Researcher: The surface in question is a patch of beta strands, bordered by loops and part of a helix, on aspartate carbamoyltransferase from Sphingomonas sp. 28-62-11. A nanobody covers it. Both chains are numbered sequentially, with no antibody numbering scheme.

The target, possibly one domain of the enzyme: MGFDLDRTLHTFAPKRDGGVLTVTSRDGDARQVESVRGHLEYQAKAFSGGDWANPVQIHGADMPGLAELMAARGKLTVTYRPIARGGKITFVTANTKINAALHQWFEAQNSDHGKHAGH

The starting nanobody: QVQLVESGGGLVQAGGSLRLSCAASGFTNSWIIMYWYRQAPGKEREWVAAIVLANGRTEYADSVKGRFTISRDNAKNTVYLQMNSLKPEDTAVYYCYVPDDDEYWGQGTQVTVSA

Backbone model:
């Protein structure tokens, strides 16, 4: 996930019927935690409304699963809540094609070395 | 359900070593990220290290890089934090943590490093 915050650690945990994106501020600074939470809350609202512009802008529309997620309006429930030192976004869907797309997108996101792994 | 139980804390002199364990159960998928956090009295919890259980990828806070090693033993469902070259500022309660559907925190294990 391409947030503007440099000091984050994030993970993309697939689940049977969805998945969970978690982002924490590594240094625990209260202003940075607030910024992470604001970004995640905004992104969850955007995803819930079918707006995937941020991932498209950062990774391109060809990223695995993203095209299906962009078309998933109404079939994917997306919610935000704060956690210690950050926040999380929970994705829930009963649609098997959308769930598969979400998991493909998650796998691509978990490959955090992909941009620079070939150096 | 996920349950996390830490052990291995204790009192040690500066320069010494300890190995913390986090016994975990209830995992249903291997992409869980297990974190170690610590909290000194009167301070906020701070991140120490993380491991992706599926592929063993690790990350460390700058303050512990080169001194701490996080690892996993799949056969025992246990994650370890090997802490070497300990300093008094490492004194804290150490927690393992999994941010899943709910937040799962262990109860913590005390590490005290004397000067």
């Amino acid at each position: 996930m391409g947030f503007d915050l440099d000091r984050t650690l994030h993970t993309f945990a697939p689940k049977r019927d969805g998945g969970v994106l978690t982002v924490t501020s590594r240094d625990g600074d209260a202003r940075q935690v607030e910024s992470v939470r604001g970004h995640l809350e905004y992104q969850a609202k955007a995803f819930s409304g079918g707006d995937w512009a941020n991932p498209v802008q950062i990774h391109g529309a060809d990223m695995p699963g993203l095209a299906e997620l962009m078309a998933a309006r109404g079939k994917l429930t997306v919610t935000y809540r704060p956690i210690a030192r950050g926040g999380k976004i929970t994705f829930v869907t009963a649609n098997t094609k959308i769930n598969a797309a979400l998991h493909q997108w998650f796998e691509a996101q978990n490959s955090d070395h992909g941009k620079h792994a070939g150096h | 359900q996920v349950q996390l139980v830490e052990s291995g804390g204790g009192l040690v002199q500066a320069g010494g070593s300890l190995r913390l364990s986090c016994a975990a159960s209830g995992f249903t998928n291997s992409w869980i990220i297990m974190y170690w956090y610590r909290q000194a009295p009167g301070k906020e919890r701070e991140w120490v290290a993380a491991i992706v259980l599926a592929n063993g990828r690790t990350e460390y806070a700058d303050s512990v890089k080169g001194r701490f090693t996080i690892s996993r033993d799949n056969a025992k469902n246990t994650v370890y934090l090997q802490m070497n070259s300990l300093k008094p500022e490492d004194t804290a309660v150490y927690y393992c943590y999994v941010p899943d559907d709910d937040e799962y925190w262990g109860q913590g294990t005390q590490v005290t490093v004397s000067a």

Modeller: Every structure and binding outcome here comes from computational prediction, not measurement. Initially, the binder's CDR1 lies along the target's Leu9 to Pro14, CDR2 reaches Leu9 and His113, and CDR3 meets Lys15, Thr22 and the stretch from Arg81 to Lys88. Each round is compared with the working design, the best so far.

Researcher: What does mutating the binder's alanine 50 to methionine, in CDR2, do?

Modeller: It is expected to hurt. Ala50 only grazes the target's Leu9, and with methionine no reliable pose emerges. There may be too little room for the longer side chain. Alanine stays.

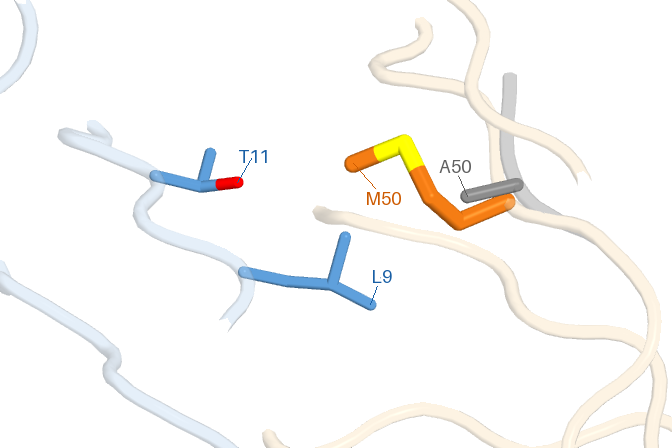
Alanine 50 to methionine near the target's Leu9 and Thr11, with the old side chain gray, the new one orange and target residues blue. In every panel, a dashed line is a polar contact in that particular model; the text goes by what most predictions agree on, which may be fewer bonds.

Researcher: And arginine 57 to methionine, also in CDR2?

Modeller: The predicted effect is negative. Arg57 rests against the target's His113, while the variant cannot be placed with confidence. Methionine is long but lacks arginine's charge and hydrogen bond donors, which may matter here.

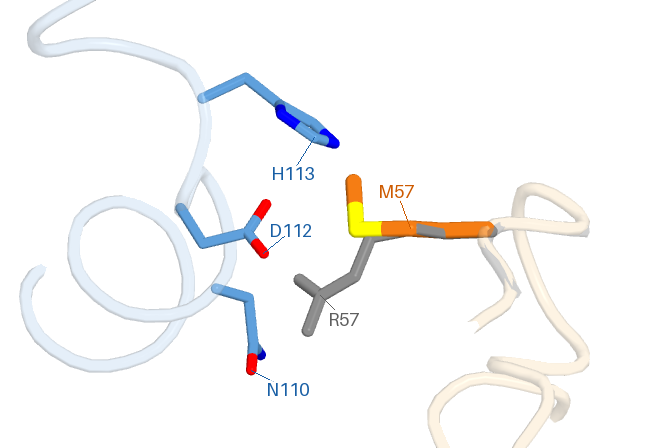
Arginine 57 to methionine, overlaid on the earlier pose, with the target's Asn110, Asp112 and His113.

Researcher: What about tyrosine 97 to leucine with proline 99 to valine, in CDR3?

Modeller: Together they are expected to help greatly, and this becomes the working design. Tyr97 hardly reached the target's Ile83, and Pro99 lay on Thr22. Now the pose shifts, with Leu97 against Arg85 and Val99 against Ala84 and Arg85. The binder's Tyr37 gains hydrogen bonds to the target's Arg85 and Arg26 backbone, and Arg57 gains one to the His10 backbone, while those from the binder's Asn29 and Arg45 disappear. Replacing proline may let CDR3 settle differently, but neither mutation is tested alone.

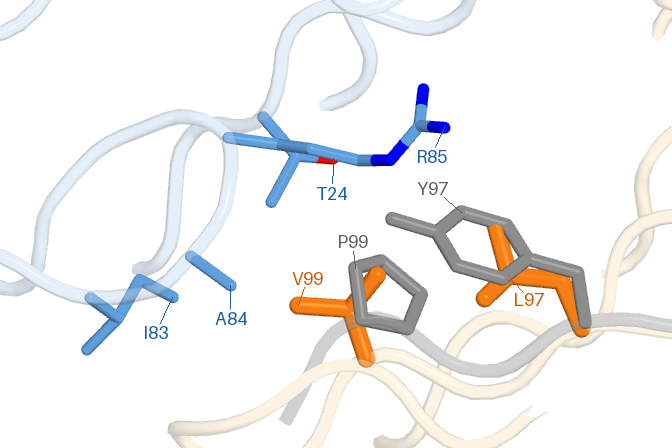
Tyrosine 97 to leucine and proline 99 to valine, with the old binder overlaid on the new pose, near the target's Thr24, Ile83, Ala84 and Arg85.

Researcher: How about asparagine 55 to leucine in CDR2 with aspartate 101 to glutamate in CDR3?

Modeller: The predicted effect is neutral, so neither is kept. Leu55 sits against the target's Asn110, which asparagine only brushed. Glu101 retains the salt bridges to the target's Arg81 and Lys88 and the backbone hydrogen bond with Ala84, but loses contact with Ile83. A small gain and loss may cancel.

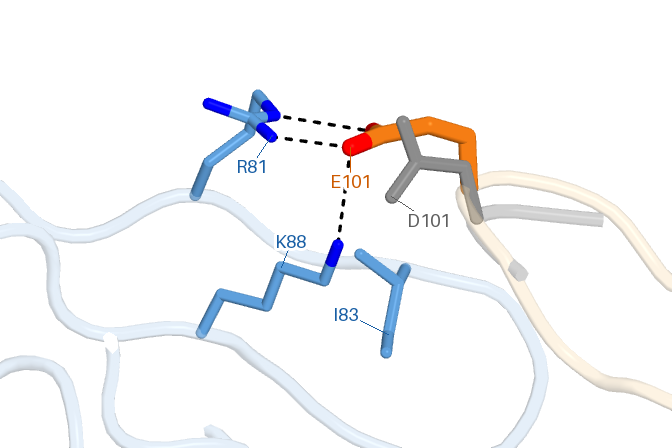
Aspartate 101 to glutamate beside the target's Arg81, Ile83 and Lys88.

Researcher: Take tryptophan 31 to tyrosine in CDR1, with valine 52 to asparagine in CDR2.

Modeller: That pair is expected to hurt badly. Trp31 spans the target's Thr11, Ala13, Pro14 and Asn110, and Val52 also leans on Thr11. The variant has no dependable pose. A smaller ring and a polar replacement for valine could each weaken this packing.

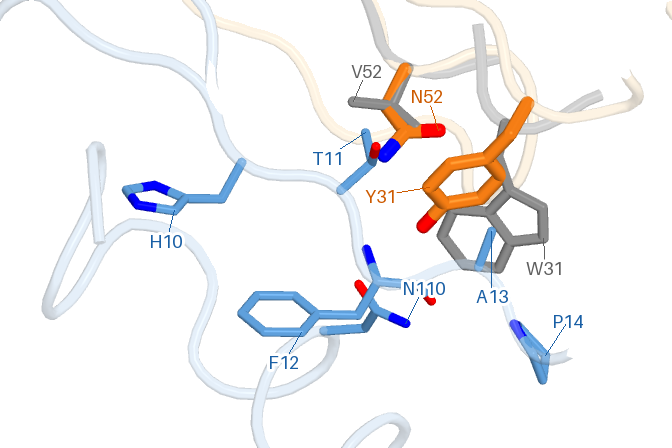
Tryptophan 31 to tyrosine and valine 52 to asparagine, overlaid on the earlier pose, with the target's His10 to Pro14 and Asn110.

Researcher: What happens with aspartate 101 to serine?

Modeller: The predicted effect is strongly negative. Ser101 merely skims the target's Ile83 and Ala84, losing both salt bridges and the backbone hydrogen bond. The binder's Arg57 also lets go of the target's His10. Since glutamate was tolerated, the negative charge facing Arg81 and Lys88 probably matters.

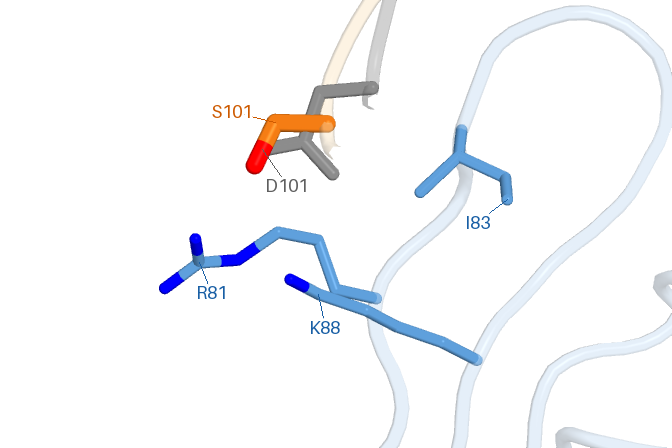
Aspartate 101 to serine beside the target's Arg81, Ile83 and Lys88.

Researcher: And tyrosine 35 to phenylalanine in CDR1, with arginine 57 to glutamate?

Modeller: These are expected to hurt. Phe35 still lies on the target's Leu9 and Arg26, but has no hydroxyl to bond with Thr24. Glu57 hydrogen bonds to His113 and gives up arginine's bond to the His10 backbone. The binder's Asp100 gains a salt bridge with the target's Lys88, while Val99 and Asp101 lose some packing. Either mutation could be responsible.

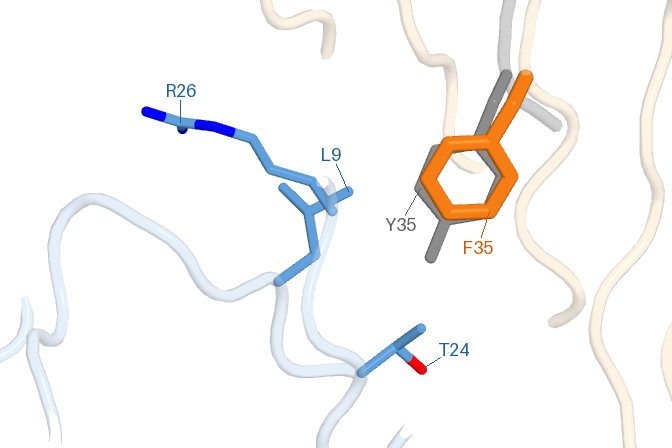
Tyrosine 35 to phenylalanine with the target's Leu9, Thr24 and Arg26.

Researcher: What of tryptophan 31 to leucine, alone?

Modeller: A large negative effect is predicted, with no trustworthy pose. Leucine is hydrophobic but probably cannot reach from the target's Thr11 and Pro14 across to Asn110 as the broad indole ring does. Tryptophan stays.

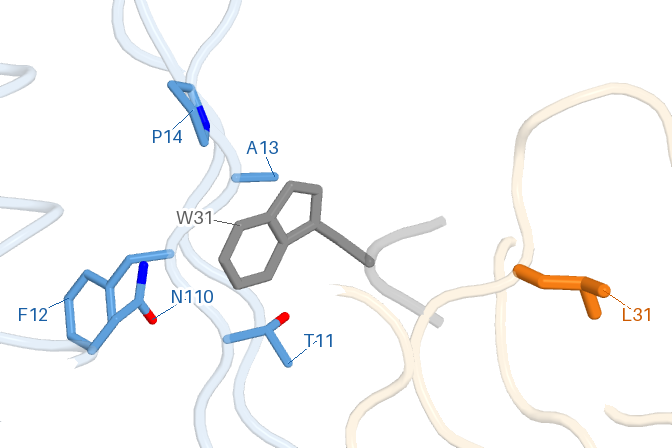
Tryptophan 31 to leucine, overlaid on the earlier pose, with the target's Thr11 to Pro14 and Asn110.

Researcher: How does glutamate 59 to leucine, in CDR2, fare?

Modeller: It is expected to hurt. Both side chains touch the target's Leu9, so the contacts don't explain it. A hydrophobic neighbor does not guarantee that a hydrophobic replacement pays off.

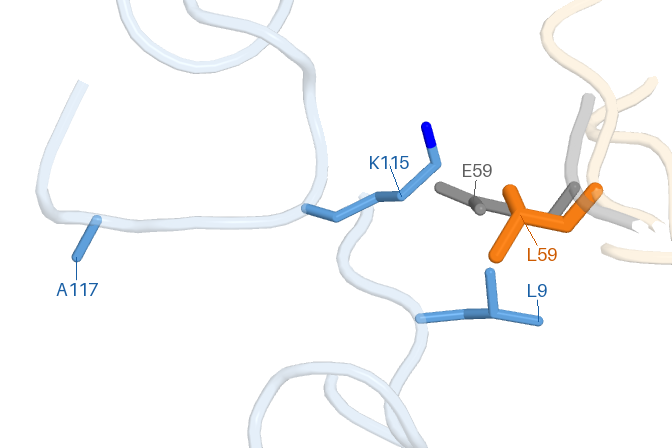
Glutamate 59 to leucine with the target's Leu9, Lys115 and Ala117.

Researcher: And methionine 34 to valine, in CDR1?

Modeller: The predicted effect is positive, and Val34 joins the working design. Neither residue makes a lasting contact with the target. This position usually points into a nanobody's core, so valine might adjust how its binding neighbors sit, but that is conjecture.

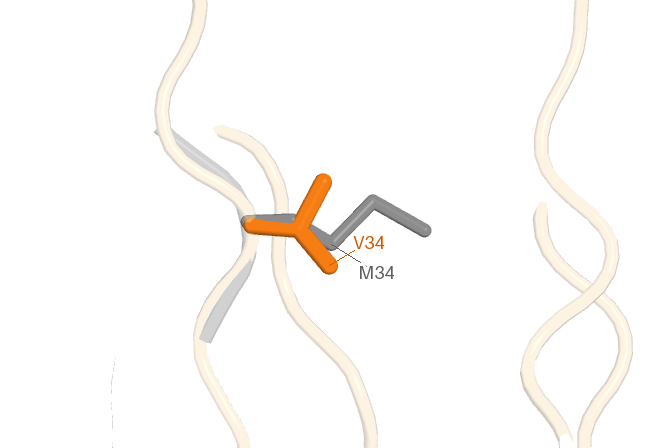
Methionine 34 to valine, with no target residue near enough to draw.

Researcher: What about asparagine 55 to histidine with glutamate 59 to tyrosine?

Modeller: The combination is expected to hurt. His55 loses asparagine's faint touch on the target's Asn110, and Tyr59 lies on Leu9 as glutamate did. The binder's Trp31 picks up the target's Phe12, but Arg57 loses its bond to the His10 backbone. That loss, or the missing charge at 59, may contribute.

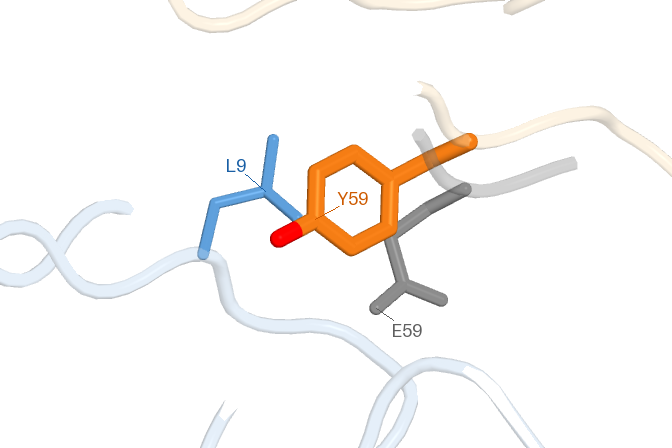
Glutamate 59 to tyrosine beside the target's Leu9.

Researcher: Consider glutamate 59 to alanine with aspartate 101 to asparagine.

Modeller: The predicted effect is severely negative, and the pose becomes uncertain. Alanine offers less surface to the target's Leu9, and asparagine, though shaped like aspartate, cannot form salt bridges with Arg81 and Lys88. This fits the serine result, although two acids are removed at once.

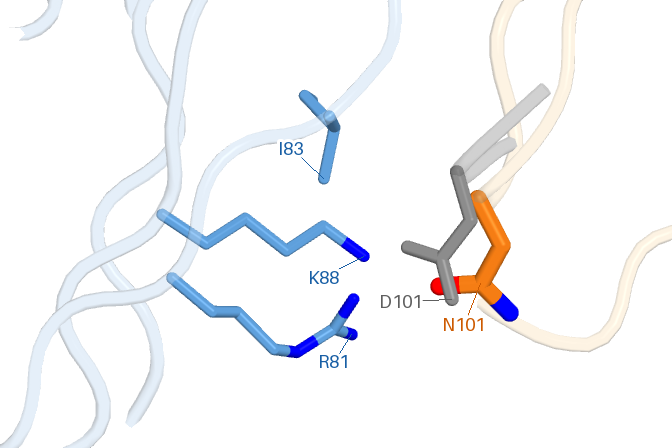
Aspartate 101 to asparagine, overlaid on the earlier pose, with the target's Arg81, Ile83 and Lys88.

Researcher: What does isoleucine 33 to tyrosine do in CDR1?

Modeller: It is expected to hurt considerably. Tyrosine keeps isoleucine's contacts with the target's Leu9 and Thr11 and adds His10, while the binder's Asp101 comes off the target's Ile83. Despite touching more, the bulky ring may keep the binder from seating well.

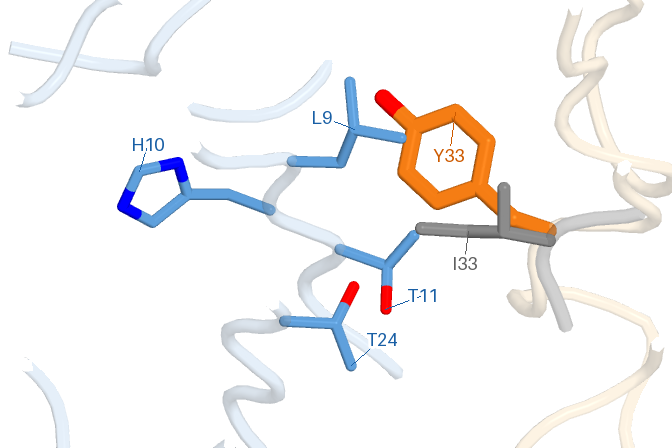
Isoleucine 33 to tyrosine with the target's Leu9, His10, Thr11 and Thr24.

Researcher: And aspartate 101 to glutamate with glutamate 103 to glutamine, both in CDR3?

Modeller: Here the predicted effect is negative. Glu101 again keeps its salt bridges and loses the target's Ile83. Gln103 adds contact with Ala84, but trades a salt bridge to Arg85 for a hydrogen bond. Glu101 was tolerated earlier in different company, so the lost charge at 103 is the likelier cause.

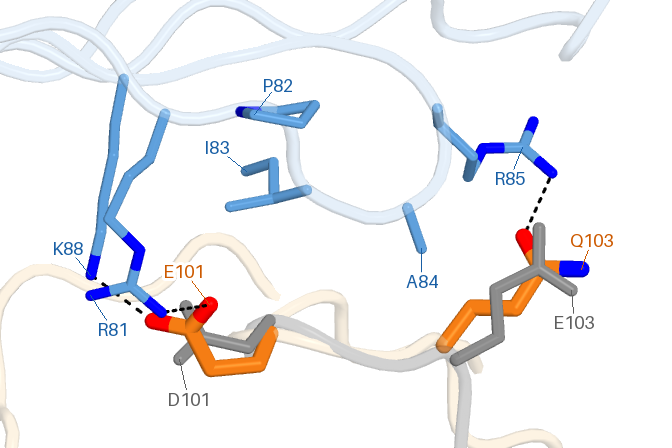
Aspartate 101 to glutamate and glutamate 103 to glutamine with the target's Arg81 to Arg85 and Lys88.

Researcher: How about asparagine 29 to aspartate in CDR1, with valine 99 to aspartate?

Modeller: They are expected to hurt a great deal. Asn29 grazed the target's Lys15, and Asp29 holds no stable contact. Asp99 forms a salt bridge with Arg85 but abandons valine's packing on Thr24 and Ala84, and the binder's Asp101 loses the target's Ile83. An extra charge in an already acidic loop may be a poor exchange for nonpolar contact.

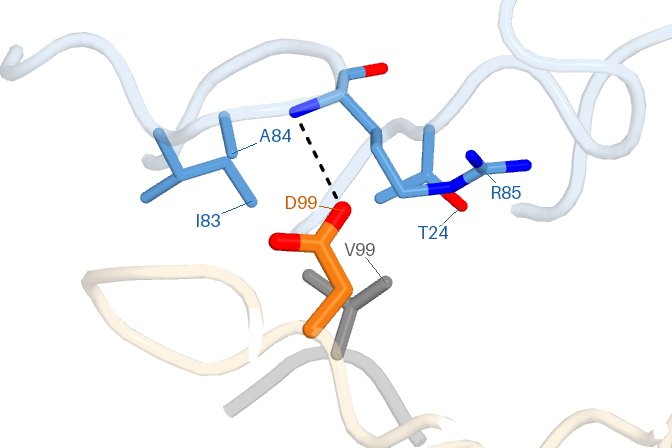
Valine 99 to aspartate with the target's Thr24, Ile83, Ala84 and Arg85.

Researcher: What about isoleucine 33 to proline with leucine 97 to tyrosine?

Modeller: The predicted effect is positive, and both enter the working design. Pro33 keeps contact with the target's Leu9 and Thr11. Where leucine lay on Arg85, the restored Tyr97 rests on Ala84 and hydrogen bonds to its backbone. The pose shifts: the binder's Tyr37 swaps its bonds to the target's Arg26 and Arg85 for one to the Ala84 backbone, Asn29 regains the Pro14 backbone, Tyr35 settles against Thr24, and Val52 loosens from Thr11. A compact proline and an added hydroxyl may both contribute.

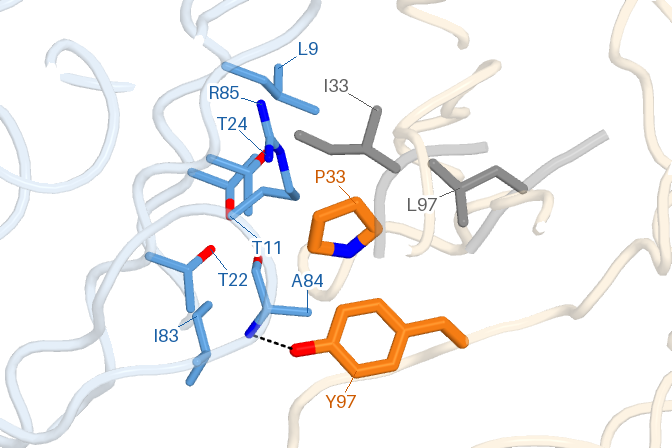
Isoleucine 33 to proline and leucine 97 to tyrosine with the target's Leu9, Thr11, Thr22, Thr24 and Ile83 to Arg85.

Researcher: And proline 33 to glutamine?

Modeller: That is expected to hurt sharply. Proline fits against the target's Leu9 and Thr11, whereas glutamine yields no credible pose. Taken with tyrosine, this suggests that the site prefers compact, nonpolar side chains.

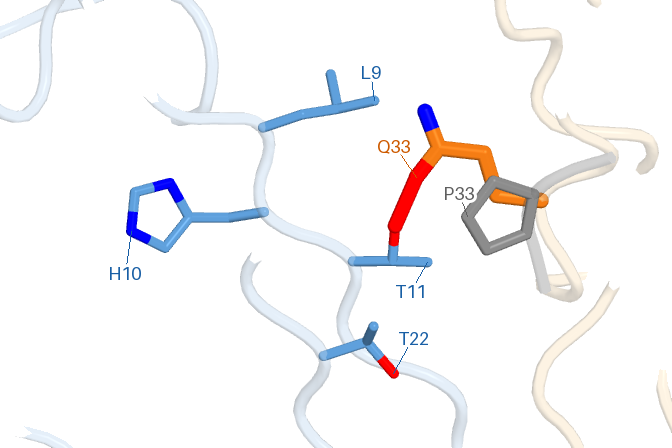
Proline 33 to glutamine, with the target's Leu9, His10, Thr11 and Thr22.

Researcher: What comes of asparagine 29 to tyrosine with valine 52 to asparagine?

Modeller: A strongly negative effect is predicted, and the binder's placement is unresolved. Tyrosine removes the amide at a position that bonds to the target's Pro14 backbone, while Val52 only brushes Thr11. Both variants carrying Asn52 fare badly, but it never appears alone, so its share is unclear.

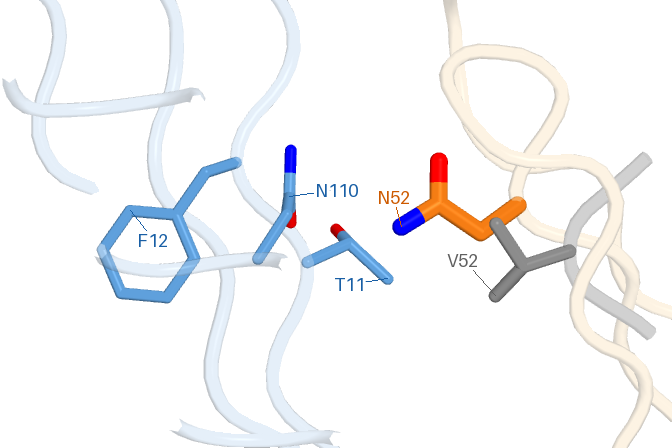
Valine 52 to asparagine with the target's Thr11, Phe12 and Asn110.

Researcher: Which design comes out best overall?

Modeller: The one carrying isoleucine 33 to proline, methionine 34 to valine and proline 99 to valine, with position 97 back to tyrosine. It is predicted to bind far better than the start, with a confidently modelled interface.

Its sequence: QVQLVESGGGLVQAGGSLRLSCAASGFTNSWIPVYWYRQAPGKEREWVAAIVLANGRTEYADSVKGRFTISRDNAKNTVYLQMNSLKPEDTAVYYCYVVDDDEYWGQGTQVTVSA

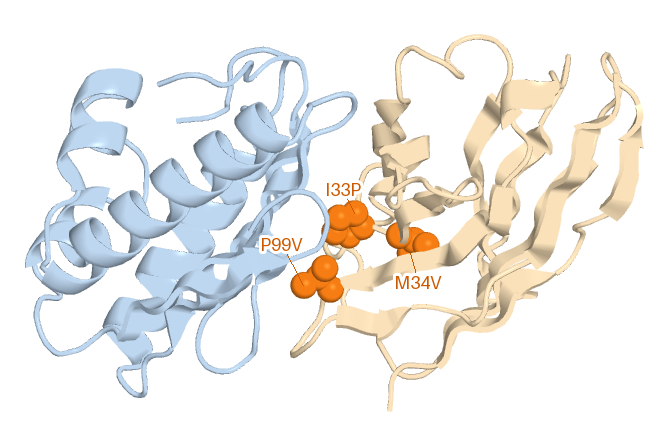
The whole final complex, with the target pale blue, the binder pale orange and side chains that differ from the start as orange spheres.

Researcher: So what does this target want from a binder?

Modeller: Along the target's Leu9 to Pro14 strand, the predictions favor a broad tryptophan at binder position 31, reaching to Asn110, and a compact nonpolar residue at 33. Beside them, the binder's Tyr35 and framework Trp47 cover the target's Leu9 and hydrogen bond to Thr24, with valine preferred at 34. On the other side, they favor Val99 against the target's Thr22 and Ile83, with Tyr37 and Tyr97 bonding to the Ala84 backbone.

They also favor keeping the binder's charges. Arg57 meets the target's His113, and in the final pose Glu59 pairs with Arg26, Asp62 with Arg7 and Arg26, and Asp100 with Lys15. An acid is preferred at 101 and probably 103, although their salt bridges belong to the previous pose and the final one shows hydrogen bonds instead.

The predictions argue against a smaller side chain at 31, a bulky or polar one at 33, methionine at 50, and removing the charge at 57, 59 or 101. More tentatively, since these come only in pairs, they disfavor asparagine at 52 and aspartate at 99.